# Nanobody contacts on a DUF2835 family protein

How can a binder cover a site that mixes greasy side chains with exposed strand backbone and charged groups? Burying the first is favorable, but burying the others costs energy unless the binder replaces the hydrogen bonds they make with water. This is the problem posed by a DUF2835 family protein from Alteromonadaceae, approached here with a 126-residue nanobody (VHH). The structures and binding effects below may be plausible, but all are computed rather than measured.

Target sequence: MSQTYFFSLDVSIQECEQLYTGLHHTVTATAHNGLRVQLPSANLRKFIKPNGIKGVFCMIVDSHNKIQSFQQVK

Starting nanobody: QVQLQESGGGLVQAGGSLRLSCAASGNVFSIHLTGWYRQAPGKERELVASIVSDGITYYADSVKGRFTISRDNAKNTVYLQMNSLKPEDTAVYYCAATPKSGGGLYIGPGPPDDYWGQGTQVTVSS

Backbone model:
Amino acid sequence: MSQTYFFSLDVSIQECEQLYTGLHHTVTATAHNGLRVQLPSANLRKFIKPNGIKGVFCMIVDSHNKIQSFQQVK
Amino acid sequence: QVQLQESGGGLVQAGGSLRLSCAASGNVFSIHLTGWYRQAPGKERELVASIVSDGITYYADSVKGRFTISRDNAKNTVYLQMNSLKPEDTAVYYCAATPKSGGGLYIGPGPPDDYWGQGTQVTVSS
């Protein structure tokens, strides 16, 4: 069975620069249900806007912890 | 740092109501998410409800429709209104705060530890 996580981000454009440094391949977010979820930093790069990353995100993972979808929903 | 103080627990009859309070002090602007957790004897601690600094709330299925989480920013206090209480709601209830860092995104060695209150006992008698 798949698992669905929602989390909120408000990352400044300055902080987004760390997603390109190559020093950290993964990042961690706290989901609305309190769980800490790890995801590849590359999944976030496509959401970077001039004002950073702002919004609510939905991530769906399968039973083997493989990301099936990762989308901004607000 | 952030300190959390719970209050409002007690003994109540099934079907009754209680309101828990979690007062935050210190660097309160550094809080991203505040959650209410509970732990009954012999059970693992579980999240009951949470509220994000942006106002989004979450509820565990076991409490949806009965419990309401809210925040009073003027008092730096998060509330858990518990209605229609059942004996299975009996537990120690803990308030916890997840630090705001990187806008909710933790890059590098990992997120900082959450801040925890001391807990408040809720007992629901049949």

Numbering is sequential along each chain, with no antibody scheme applied. Substitutions are always in the binder, and each trial is compared with the current lead, initially the starting design.

## The target's H32 loop and neighboring strands

In trial 1, L33->D (CDR1) with Y58->G (CDR2) is predicted to diminish binding sharply. In the lead, both residues rest against target H32, and Y58 also reaches target N33. The variant has no reliable pose, perhaps because it removes the aromatic cover from this loop while adding a charge beside it.

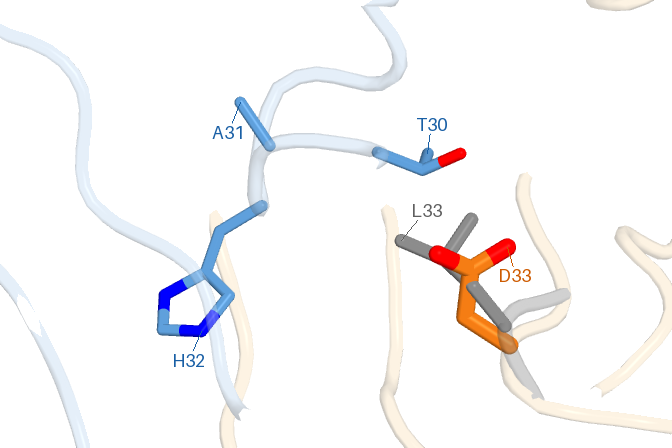
L33->D near target T30, A31 and H32, with the variant laid onto the earlier pose; close-ups show old side chains in gray, new ones in orange and target residues in blue. In every panel, a dashed line is a polar contact in that particular model; the description keeps to bonds found in a majority of the models.

Trial 2 combines G103->A, L105->H and I107->L in CDR3 and is expected to reduce affinity greatly. The lead's G103 makes a backbone-to-backbone hydrogen bond with target D10, L105 sits among target L9, V11, V27 and L44, and I107 lies against target Q18, L19, H24 and V27. The variant cannot be placed with confidence. A polar histidine in a hydrophobic pocket is one suspect.

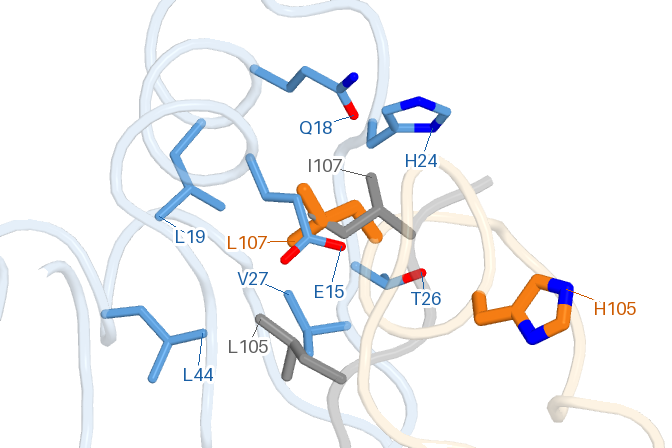
I107->L and L105->H with target Q18, L19, H24, V27 and L44.

G103->D with Y106->L, trial 3, is also predicted to diminish binding severely. Binder Y106 pairs its backbone with target T28 and leans on that residue. No dependable pose remains, and an aspartate next to target D10 could be repelled.

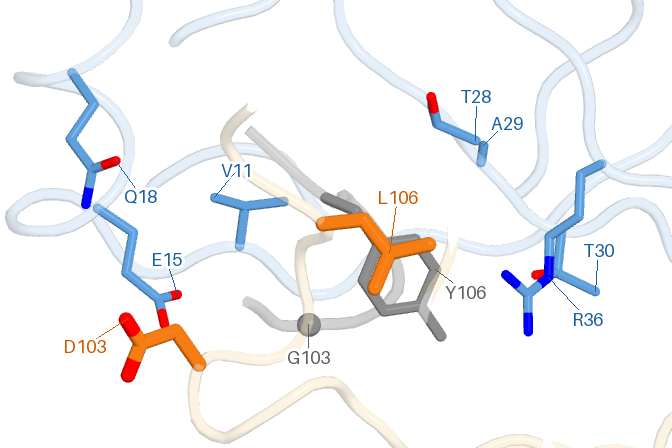
G103->D and Y106->L, with the variant laid onto the earlier pose, near target V11, E15, T28 and T30.

Trial 4 pairs D54->G (CDR2) with L105->Y and is expected to reduce affinity by a wide margin. Glycine cannot supply the side-chain hydrogen bond from binder D54 to target S8, and tyrosine may be too large for the leucine's pocket. The uncertain pose leaves both explanations open.

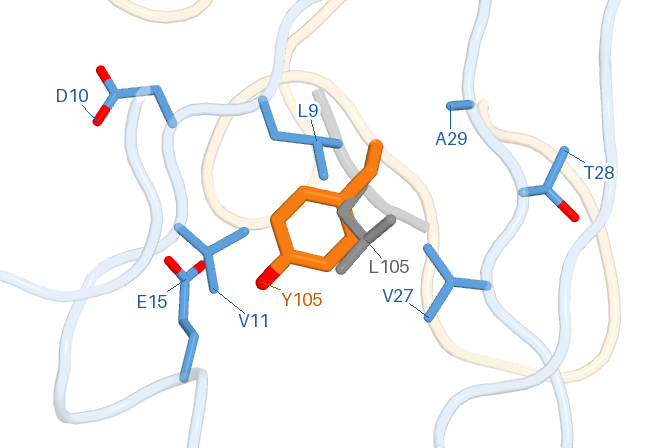
L105->Y beside target L9, V11 and V27.

## The target's helix and R36 flank

Trial 5, G102->A with I107->Y, is predicted to boost binding. Binder G102 only grazes target V11 and E15, whereas alanine settles against E15. Tyrosine keeps the isoleucine's contacts with target Q18, L19, H24 and V27 and adds a hydrogen bond to the E15 backbone. A ring with a polar tip seems suited to this partly polar surface, although either substitution could be responsible. Both enter the current lead.

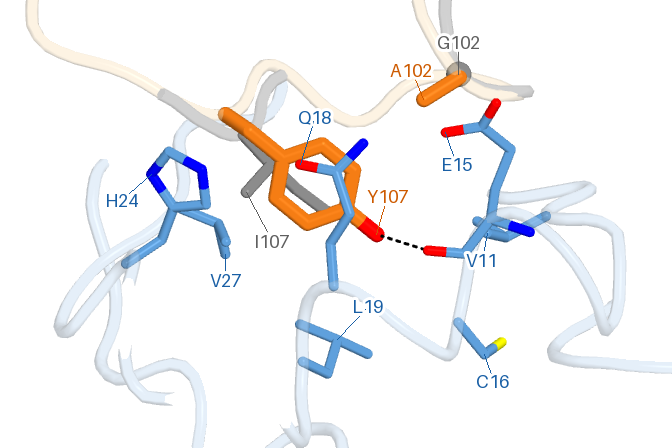
I107->Y and G102->A with target E15, Q18, L19, H24 and V27.

In trial 6, D54->L with P112->Y is expected to reduce affinity heavily. Leucine has no polar group to offer target S8, and replacing the rigid proline may loosen the CDR3 backbone that hydrogen-bonds to target R36. The variant finds no trustworthy pose.

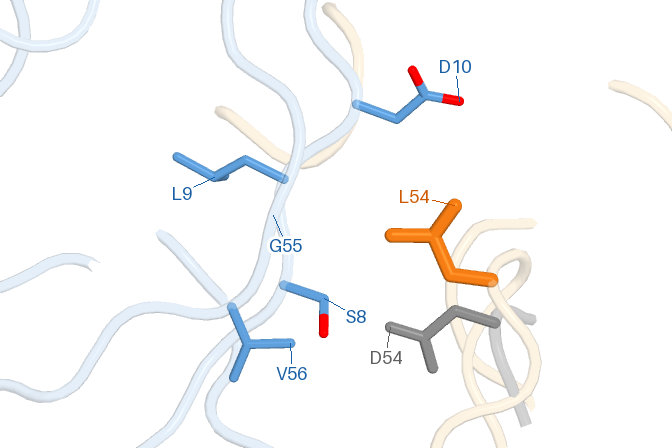
D54->L near target S8, D10 and V56.

Trial 7 changes the binder's own H32 in CDR1, pairing H32->N with T98->N in CDR3, and is predicted to diminish binding. The histidine brushes target S8 and T30, and its replacement brushes only T30. N98 keeps the threonine's contact with target T30 and adds a hydrogen bond to it. These contacts do not readily explain the loss.

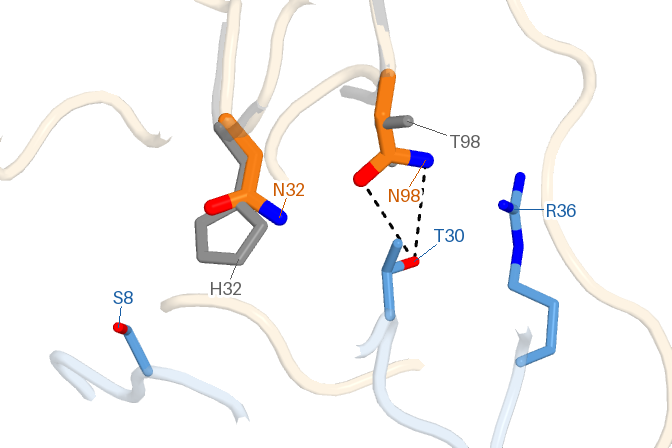
Binder T98->N and H32->N with target S8, T30 and R36.

Together, V52->Q, Y107->H and P111->Y in trial 8 are expected to reduce affinity greatly. In the lead, V52 touches target H32, Y107 lies along the helix, and P111 rests on target R36. The new pose is unresolved. Histidine may be too short to reach the target E15 backbone, but the other changes could matter as much.

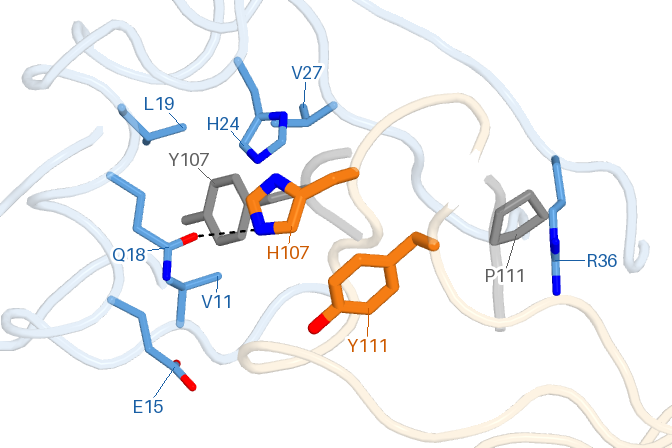
Y107->H and P111->Y with target E15, Q18, L19 and R36.

Trial 9, with V52->G, Y58->Q and Y107->E, is predicted to diminish binding steeply, again without a credible pose. The CDR2 changes take nonpolar surface away from target H32, while glutamate would bring a negative charge toward target L19, V27 and the acidic E15.

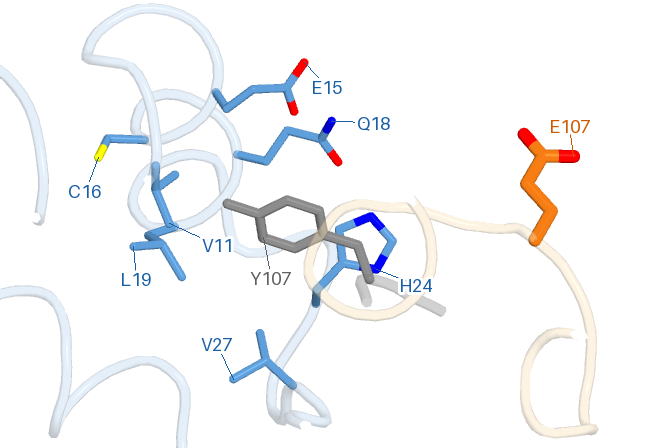
Y107->E, with the variant laid onto the earlier pose, near target E15, L19 and V27.

## The polar rim and the CDR3 core

L33->Q, D54->N and D114->N make up trial 10, which is expected to enhance affinity. Binder Q33 trades the leucine's contact with target H32 for a hydrogen bond to the target A31 backbone. N54 keeps the bond to target S8, and N114 replaces a salt bridge to target R36 with a hydrogen bond. Binder H32 also gains a bond to the target S8 backbone. Neutral amides may satisfy these partners at a lower desolvation cost than carboxylates, though no single change is isolated. All three are carried forward.

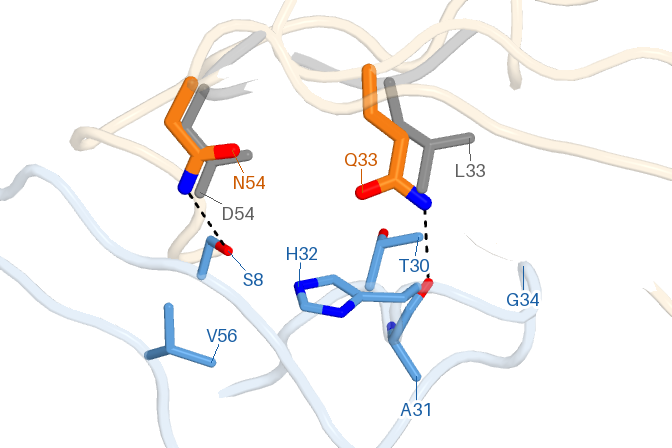
L33->Q and D54->N with target S8, A31 and H32.

In trial 11, I56->L, G104->D and L105->I are predicted to diminish binding drastically. The lead's I56 touches target H32 and V56, G104 skims target S8, L9 and T28 to T30, and L105 occupies the pocket. The variant has no convincing pose. There may be no room for aspartate at 104, and isoleucine's earlier branch may fit the pocket poorly.

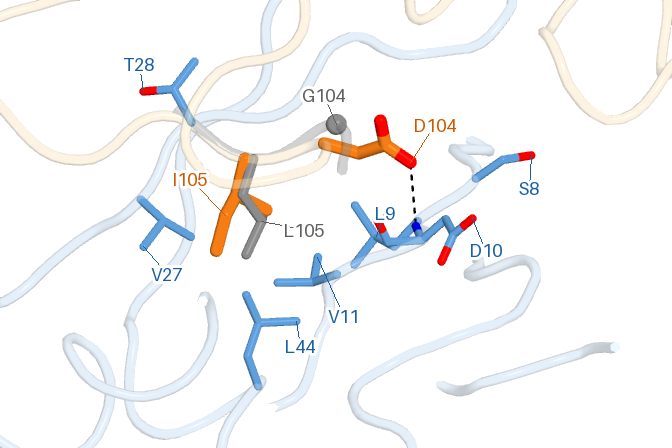
L105->I and G104->D with target L9, V11, V27, T28 and L44.

Trial 12, G103->A with Y106->N, is expected to reduce affinity substantially. Neither position keeps a lasting contact, so the backbone bonds to target D10 and T28 disappear. Binder L105 also leaves target L9 and L44, and binder Y107 leaves target L19. This stretch of CDR3 appears to engage as a unit.

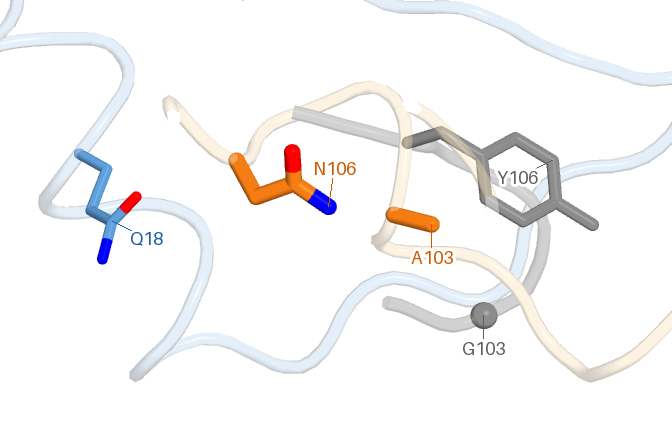
Y106->N and G103->A near target Q18, with the old binder laid onto the new pose.

For trial 13, F29->S (CDR1) with G110->K (CDR3) is predicted to boost binding. Neither position touches the target consistently before or after, so contacts do not account for the gain. Both join the current lead.

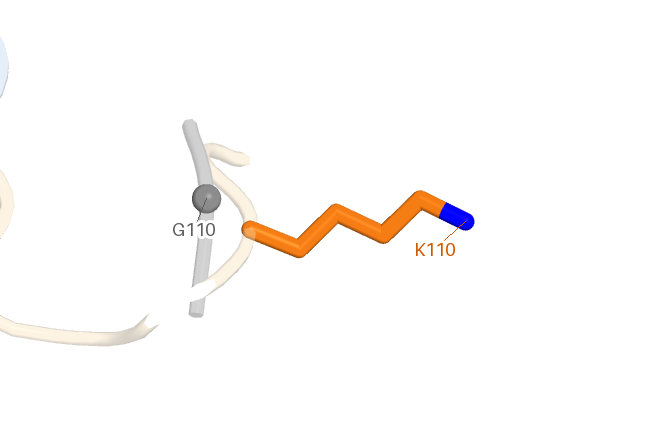
G110->K, with no target residue close enough to be drawn.

## The surface around target D10, E15 and H24

Trial 14 introduces G103->E and Y107->F and is expected to reduce affinity strongly. Binder E103 retains the backbone bond to target D10 but puts two negative charges close together. Phenylalanine keeps the ring's packing but loses the hydrogen bonds to target E15 and H24. Binder A102 also leaves target E15, and binder H32 loses its bond to target S8. Repulsion and the missing hydroxyl may both contribute.

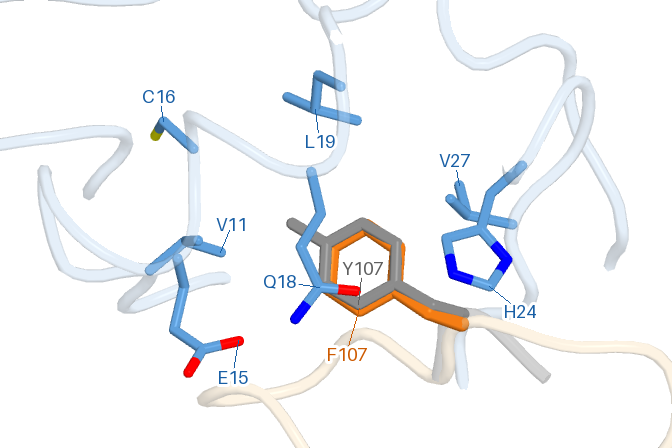
Y107->F with target E15, Q18, L19, H24 and V27.

V28->I (CDR1) with Y107->G, trial 15, is predicted to diminish binding. Binder position 28 has no persistent target contact in either form. G107 keeps only the backbone hydrogen bond to target H24, and binder P111 slips off target R36. Losing the ring is the likelier cause.

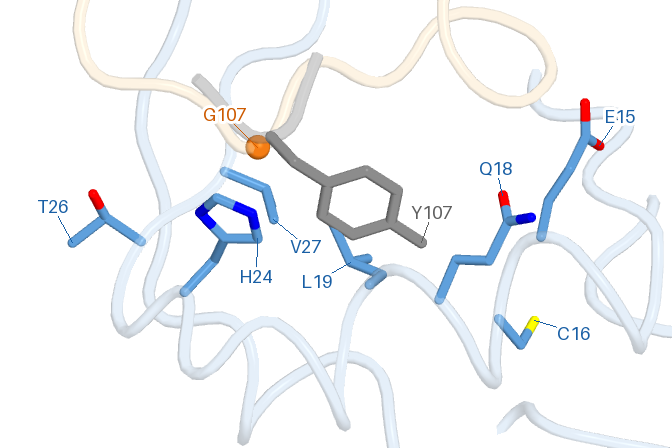
Y107->G with target E15, Q18, L19, H24 and V27.

In trial 16, L105->S with Y107->N is expected to reduce affinity greatly. Serine no longer engages the pocket, and asparagine merely grazes target T26. The binder shifts, bringing its H32 against target S8 but losing the A102 contact with target E15 and the backbone bonds to target D10 and T28. The large side chains probably help hold that backbone in register.

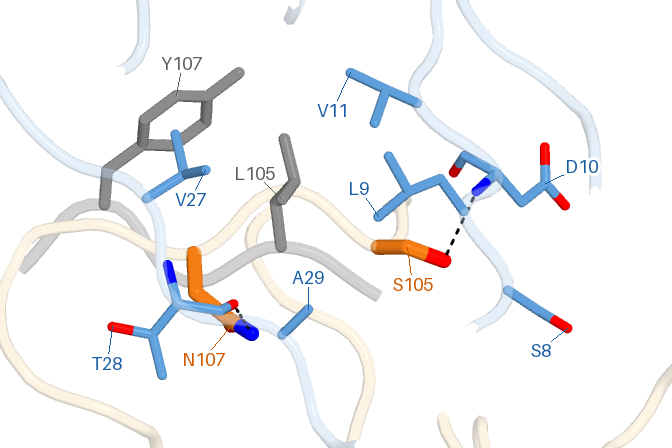
Y107->N and L105->S with target L9, D10, V11, V27 and T28.

## The interface as a whole

The best design is the lead from trial 13, carrying F29->S, L33->Q, D54->N, G102->A, I107->Y, G110->K and D114->N. Its interface is modelled with confidence, and it is predicted to bind far better than the start.

Final nanobody: QVQLQESGGGLVQAGGSLRLSCAASGNVSSIHQTGWYRQAPGKERELVASIVSNGITYYADSVKGRFTISRDNAKNTVYLQMNSLKPEDTAVYYCAATPKSAGGLYYGPKPPDNYWGQGTQVTVSS

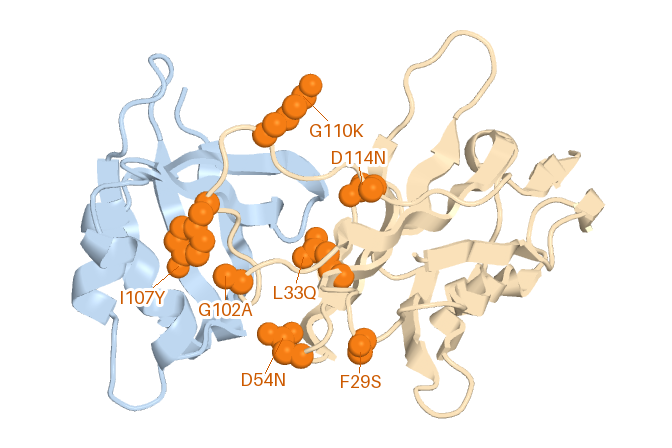
The final complex, with the target in pale blue, the binder in pale orange and side chains that differ from the start as orange spheres.

The predictions favor a CDR3 that pairs its backbone with target D10 and T28 through G103 and Y106, sets L105 into the pocket of target L9, V11, V27 and L44, and lays Y107 along the helix, with a small A102 against target E15. Around the target's H32 loop, they favor keeping binder V52, I56 and Y58 as nonpolar or aromatic cover. At the rim, they favor neutral hydrogen-bonding side chains at binder 33, 54 and 114, facing target A31, S8 and R36, with P111 and P112 kept beside R36.

They disfavor acidic residues at binder 103 and 104, polar or differently shaped replacements for L105, and giving up the tyrosines at 58, 106 and 107. Because every trial changes more than one residue, these preferences are inferred from combinations.